# Substitutions in a minibinder against an AraC family regulator

The target was an AraC family transcriptional regulator from Candidatus Woesebacteria, possibly a single domain of it.

Target sequence: MQIIEGLLIVNIPQSVKYFMERENNRFNKEVSLFRKLSFLDLPLFDFAVFGSAPMVAHGLKRSINDLDVIARKSAWEKAKTFGTPEVSRSKFGSVISLMGGAIEVFDQWPPEGKWNIDKLIDEAEIINGLRFVRLEVVAEWKRDSSRRKDLEDITQIENFLRRYRGDQ

Starting binder sequence: MSERIKNILKKFESFKPYVTSPEAKKLYEETKKELEKGNTFKAGDKLKELAKLYEGKPEYKDLKRSMTLLAMEMF

All structures and outcomes described here were computed, not measured in experiments.

## 1. Glycine 44 to alanine and methionine 72 to isoleucine

In the binder's third helix, Gly44 grazed target Phe39. In its fourth, Met72 packed against target Lys36, Phe39, Leu40 and Met99 and made a backbone hydrogen bond to Lys36. The double mutant scored below the starting design, which remained the incumbent.

The pose shifted, Ala44 only brushed Phe39, and Ile72 lost both the Leu40 contact and the hydrogen bond. Binder Thr68 also left Phe39. Isoleucine may lack methionine's flexible reach, although the two substitutions were not separated here.

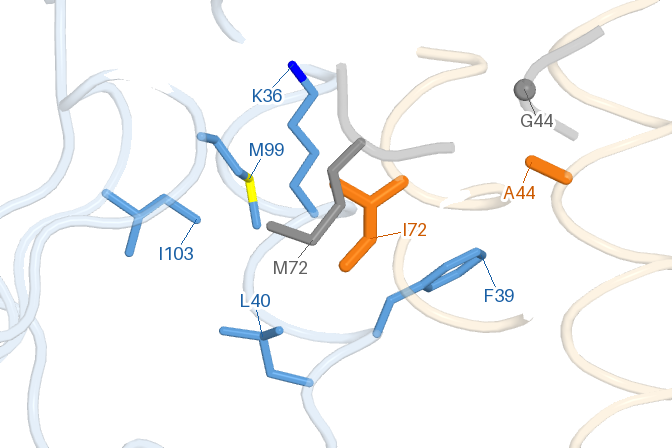
Methionine 72 to isoleucine and glycine 44 to alanine near target Lys36, Phe39, Leu40 and Met99, with old side chains gray, new ones orange and target residues blue. These views use one predicted model apiece and draw its polar contacts as dashes; the text counts only contacts that most of the models share.

## 2. Alanine 71 to lysine

Binder Ala71, in the fourth helix, rested against target Phe39. Lysine was predicted to bind far worse and gave no reliable complex. A long, charged side chain probably could not be accommodated where a methyl group had met the aromatic ring.

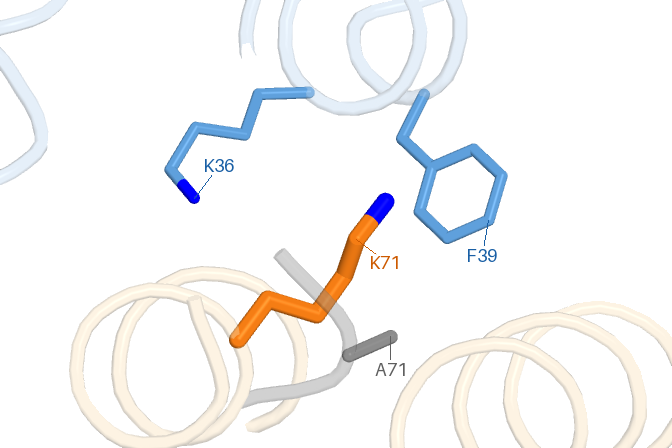
Alanine 71 to lysine, overlaid on the earlier pose, with target Lys36 and Phe39.

## 3. Phenylalanine 41 to asparagine and lysine 48 to tyrosine

Both positions lay in the binder's third helix. Phe41 skimmed target Ser32, while Lys48 packed on target Phe39, hydrogen-bonded to its backbone and formed a salt bridge with target Asp41. This mutant scored above the incumbent and replaced it.

In a shifted pose, Asn41 lightly touched target Arg35. Tyr48 packed against both Phe39 and Asp41 and hydrogen-bonded to the latter. A ring bearing a hydroxyl plausibly suits these aromatic and acidic neighbors, but the gain could not be assigned to either substitution alone.

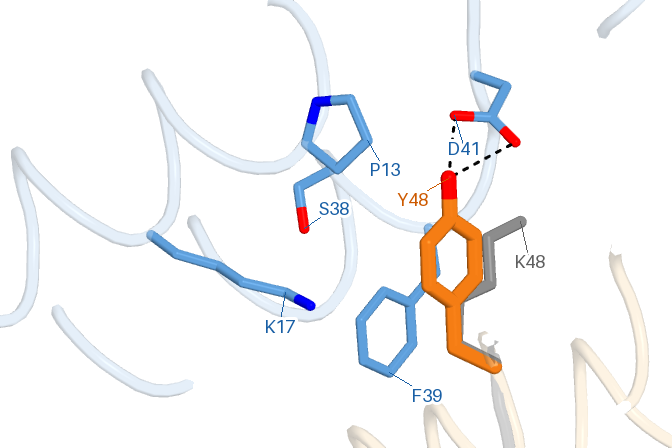
Lysine 48 to tyrosine near target Phe39 and Asp41, with the old binder overlaid on the new pose.

## 4. Phenylalanine 75 to tryptophan

The binder's terminal residue, Phe75, packed against target Ser32, Arg35 and Phe39, with backbone hydrogen bonds to Ser32 and Lys36. With tryptophan, the design scored far below the incumbent and could not be placed confidently on the target. The double ring may have been too large for this site.

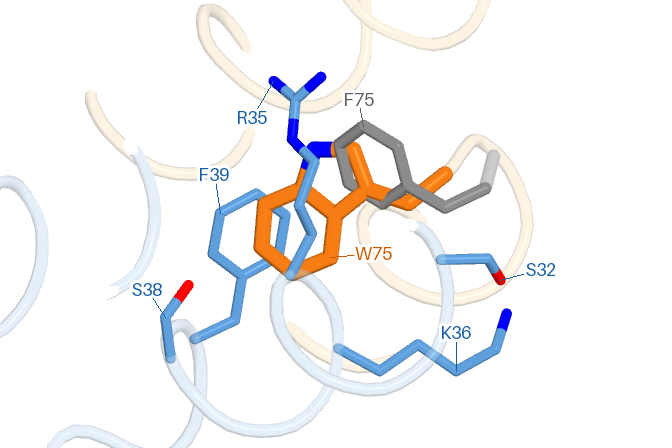
Phenylalanine 75 to tryptophan, overlaid on the earlier pose, with target Ser32, Arg35, Lys36 and Phe39.

## 5. Glutamate 55 to lysine

Glu55, in a binder loop, formed a salt bridge with target Lys78 but also lay near the similarly charged target Asp41. The charge reversal was predicted to bind worse.

Lys55 made no persistent contact with the target. Elsewhere, binder Arg65 gained a hydrogen bond to the backbone of target Thr81, and binder Lys64 was no longer close to Lys78. Losing the salt bridge apparently outweighed these changes and any relief of repulsion from Asp41.

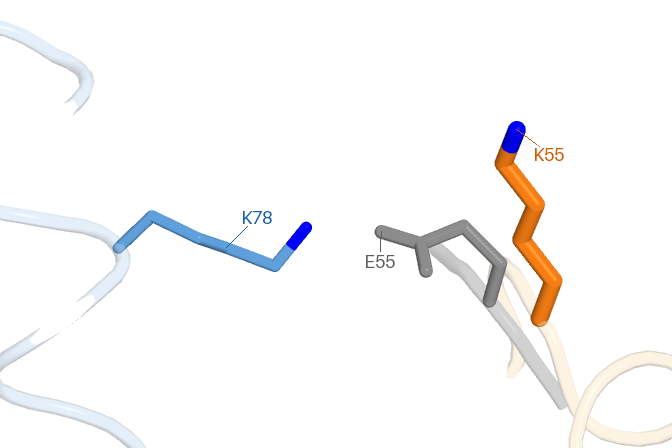
Glutamate 55 to lysine, shown with target Lys78.

## 6. Tyrosine 48 to glutamine and methionine 72 to phenylalanine

Binder Tyr48 engaged target Phe39 and Asp41, and binder Met72 lay among target Lys36, Phe39, Leu40 and Met99. Predicted binding was far worse for the pair, and no dependable pose emerged. Glutamine removed an aromatic surface, while phenylalanine put a rigid ring in place of a flexible chain. Either could have been responsible.

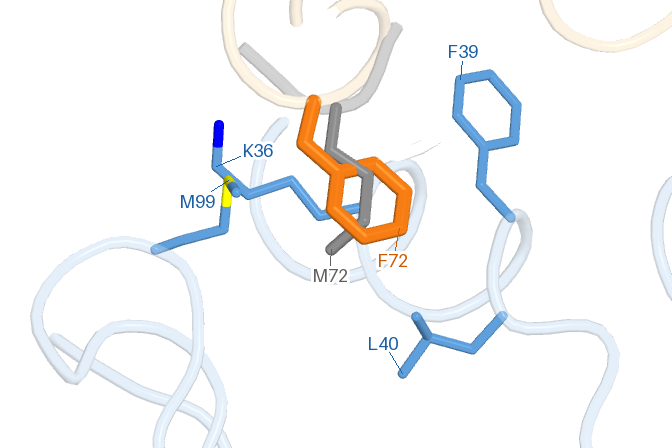
Methionine 72 to phenylalanine, overlaid on the earlier pose, with target Lys36, Phe39, Leu40 and Met99.

## 7. Tyrosine 48 to isoleucine and alanine 71 to valine

Binder Tyr48 and Ala71 both packed on target Phe39, and the tyrosine also hydrogen-bonded to target Asp41. The mutant scored about level with the incumbent, which was retained.

The binder adopted a different pose, with Ile48 against target Val31, Lys36 and Phe39, and Val71 still on Phe39. New nonpolar packing may have offset the lost hydrogen bond. The result therefore did not show that either residue would fit the previous arrangement.

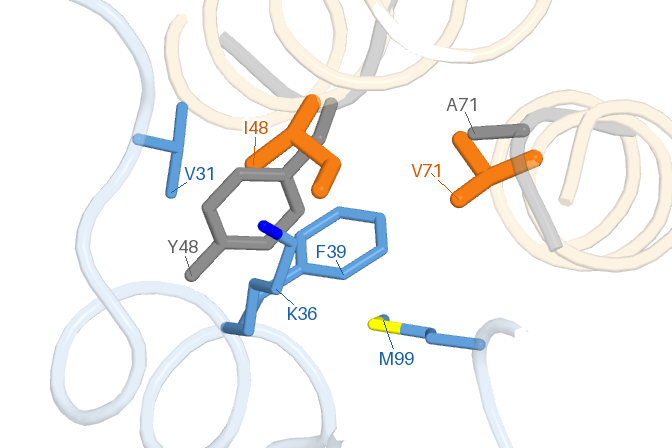
Tyrosine 48 to isoleucine and alanine 71 to valine near target Val31, Lys36 and Phe39, with the old binder overlaid on the new pose.

## 8. Arginine 65 to histidine

From the binder's fourth helix, Arg65 packed against target Phe82 and hydrogen-bonded to its backbone. Histidine scored far below the incumbent, leaving the binder's placement uncertain. The shorter side chain probably could not both lie along the ring and reach the backbone.

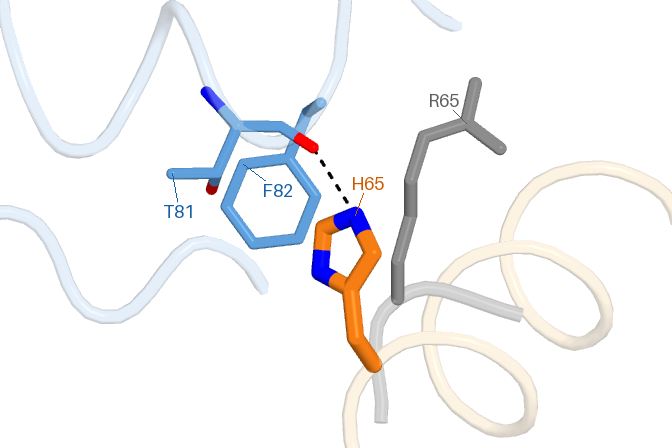
Arginine 65 to histidine, shown with target Thr81 and Phe82.

## 9. Methionine 72 to glutamate

Binder Met72 contacted target Phe39, Leu40, Met99 and Lys36. The glutamate mutant was predicted to bind far worse and yielded no trustworthy structure of the complex. Although Lys36 offered a possible charge partner, the surroundings were largely hydrophobic, and burying a carboxylate there was likely costly.

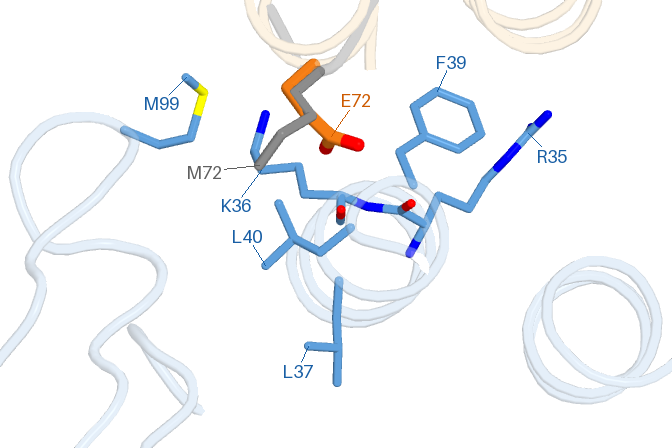
Methionine 72 to glutamate, overlaid on the earlier pose, with target Lys36, Phe39, Leu40 and Met99.

## 10. Arginine 65 to tyrosine

This substitution again replaced the binder arginine that met both the side chain and the backbone of target Phe82. The mutant scored far below the incumbent, with no well-defined binding mode. Tyrosine can in principle stack and donate a hydrogen bond, so this result, like that for histidine, suggested that arginine's flexible reach or positive charge mattered.

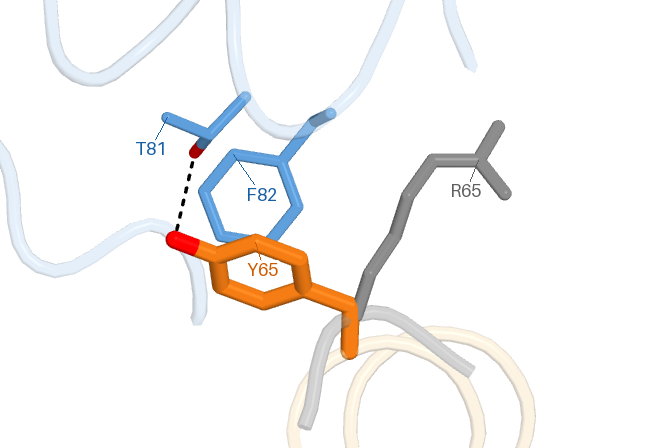
Arginine 65 to tyrosine, shown with target Thr81 and Phe82.

## 11. Lysine 52 to tryptophan and phenylalanine 75 to asparagine

Lys52, in the binder's third helix, had only marginal contact with target Asp41, whereas binder Phe75 packed on target Ser32, Arg35 and Phe39. Together, the substitutions were predicted to bind far worse, and the pose was unresolved. Loss of the terminal hydrophobic group was a plausible cause, but so was the added bulk or lost charge near Asp41.

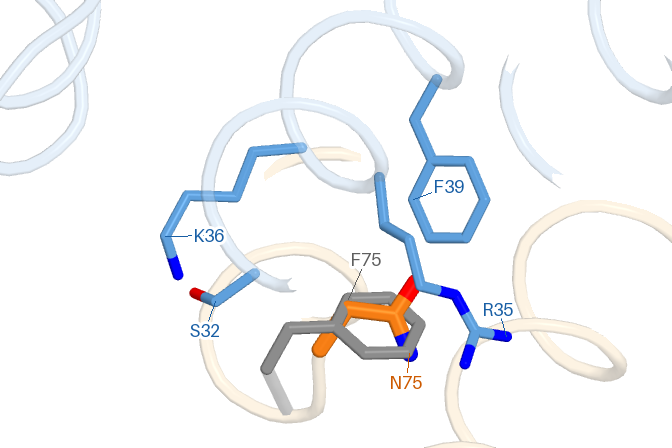
Phenylalanine 75 to asparagine, overlaid on the earlier pose, with target Ser32, Arg35, Lys36 and Phe39.

## 12. Glycine 44 to alanine

Binder Gly44, which just reached target Phe39, was this time substituted alone. The mutant scored far above the incumbent and took its place.

Ala44 packed against Phe39, although binder Phe75 lost its backbone hydrogen bond to target Ser32. The methyl group probably filled a small gap, and alanine also favors helix formation more than glycine does. This pointed to Ile72 as the liability in mutant 1, with the caveat that positions 41 and 48 had changed since then.

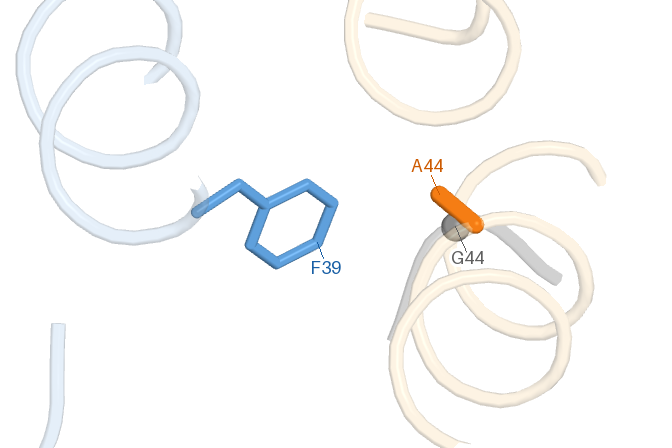
Glycine 44 to alanine, shown with target Phe39.

## 13. Phenylalanine 75 to leucine

Binder Phe75 now packed against target Ser32, Arg35, Lys36 and Phe39. Leucine was predicted to bind better, and this mutant became the incumbent.

Leu75 kept the packing with Arg35, Lys36 and Phe39 and restored the backbone hydrogen bond to Ser32. A smaller hydrophobic group may have let the chain end settle more comfortably, consistent with the poor result for tryptophan.

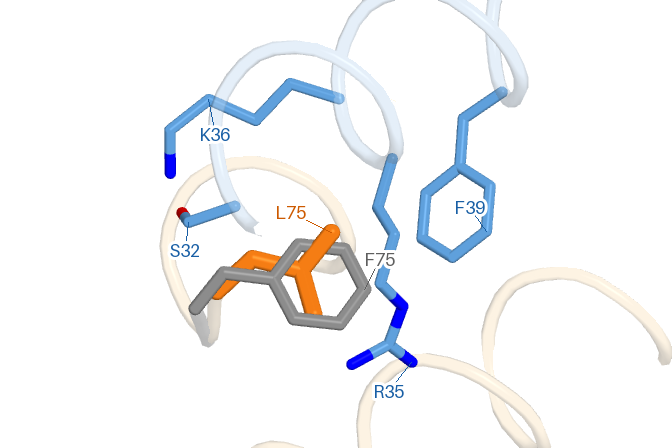
Phenylalanine 75 to leucine, shown with target Ser32, Arg35, Lys36 and Phe39.

## 14. Asparagine 41 to histidine

In the incumbent, binder Asn41 made a backbone hydrogen bond to target Arg35. Histidine left predicted binding essentially unchanged and was not adopted. His41 preserved that bond and added another to Arg35. The extra bond may have been worth little at the interface edge, where water competes for polar groups.

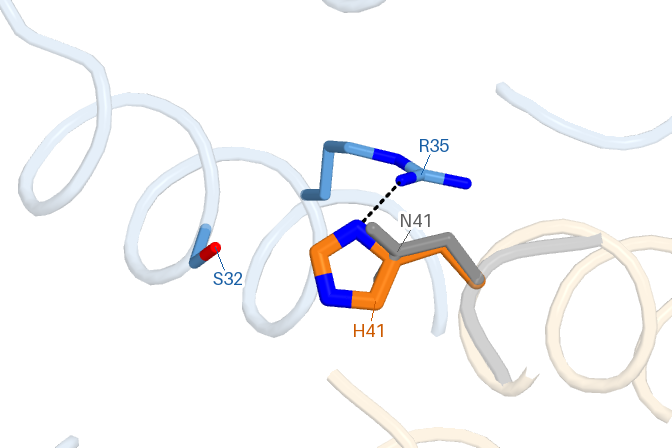
Asparagine 41 to histidine near target Ser32 and Arg35, with the old binder overlaid on the new pose.

## 15. Aspartate 45 to leucine and leucine 75 to valine

Asp45, in the binder's third helix, formed a salt bridge with target Arg35, and binder Leu75 packed on Arg35, Lys36 and Phe39. The score was similar to that of the incumbent, so neither substitution was kept.

The pose shifted and the salt bridge disappeared. Leu45 and Val75 both reached target Met20, Val75 retained its predecessor's contacts, and binder Tyr48 gained packing with target Pro13 and Val16. The added hydrophobic contact may have balanced the lost charge pair.

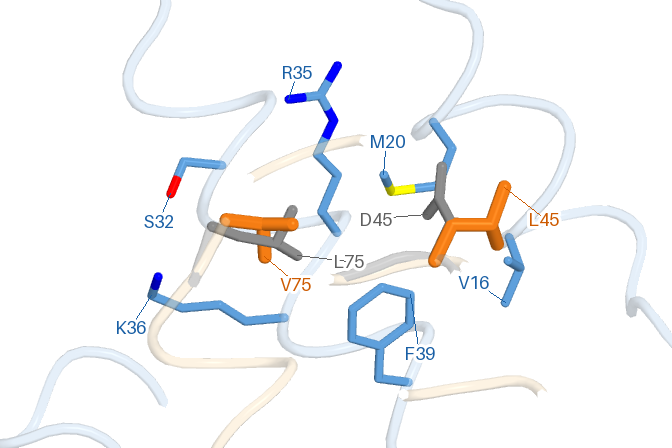
Leucine 75 to valine and aspartate 45 to leucine near target Met20, Arg35 and Phe39, with the old binder overlaid on the new pose.

## 16. Glutamate 73 to lysine

Glu73, in the binder's fourth helix, made glancing contact with target Met99. The lysine mutant scored on a par with the incumbent and was not carried forward. Lys73 packed on Met99, but the position was probably too peripheral for either this contact or the reversed charge to matter much.

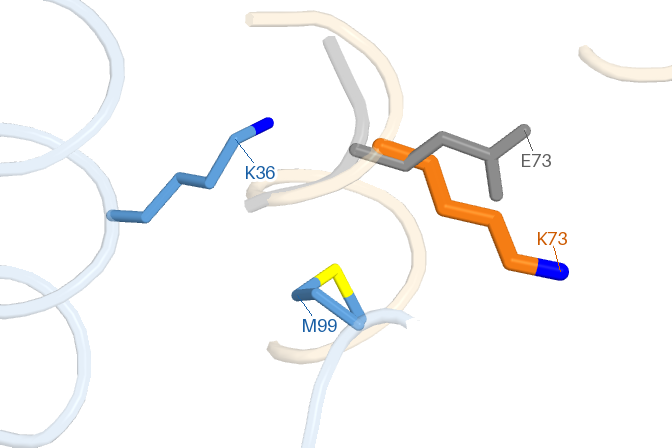
Glutamate 73 to lysine, shown with target Lys36 and Met99.

## 17. Alanine 71 to isoleucine

Binder Ala71 still sat directly against target Phe39. Isoleucine was predicted to bind far worse, and no convincing complex was obtained. Because this hydrophobic residue fared as poorly as lysine, limited space was the likeliest explanation. The smaller valine had been tolerated, but only alongside another substitution and in a different pose.

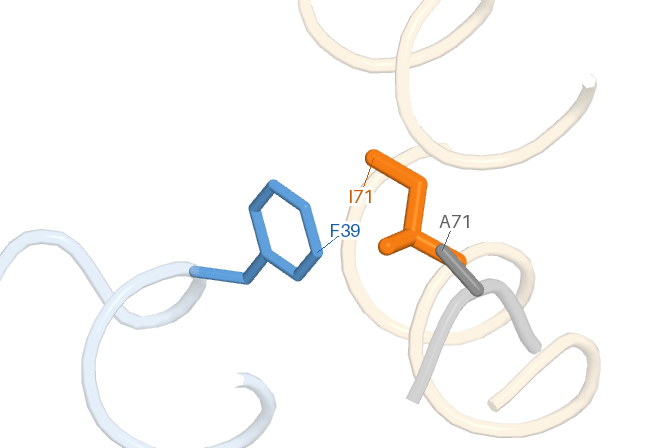
Alanine 71 to isoleucine, shown with target Phe39.

## Best design and the target's preferences

The best design was mutant 13, which scored far above the starting binder and had a confidently modelled interface. It carried phenylalanine 41 to asparagine, glycine 44 to alanine, lysine 48 to tyrosine and phenylalanine 75 to leucine.

Final binder sequence: MSERIKNILKKFESFKPYVTSPEAKKLYEETKKELEKGNTNKAADKLYELAKLYEGKPEYKDLKRSMTLLAMEML

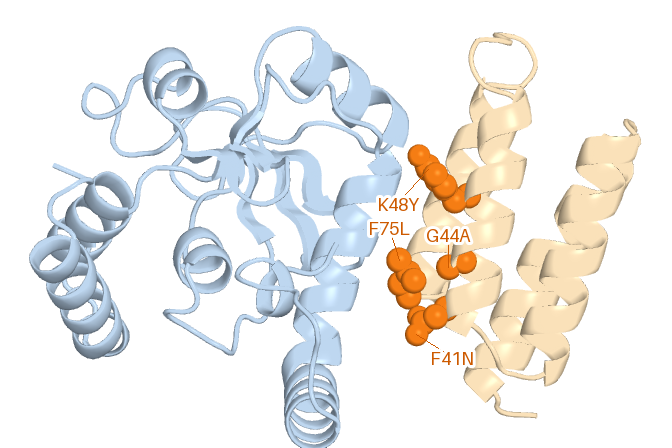
The final complex, with the target pale blue, the binder pale orange and side chains that differ from the start shown as orange spheres.

The predictions favored close, size-matched packing around target Phe39, which was contacted by binder Ala44, Tyr48, Thr68, Ala71, Met72 and Leu75. Alanine was preferred at positions 44 and 71, and a medium-sized aliphatic residue at 75. Position 72 did best with flexible, nonpolar methionine, which also reached target Leu40 and Met99. Tyrosine at 48 bridged Phe39 and target Asp41, though its benefit was never isolated.

A second patch centered on target Phe82, against which binder Arg65, Thr68 and Leu69 packed. Salt bridges joined binder Asp45, Lys52 and Glu55 to target Arg35, Asp41 and Lys78, respectively, and only the last was tested alone. Binder positions 41 and 73 tolerated the polar alternatives tried.

The predictions argued against rings at binder position 65, large side chains at 71, tryptophan at 75 and lysine at 55. At position 72 they disfavored a negative charge and, less certainly, branched or aromatic replacements for methionine.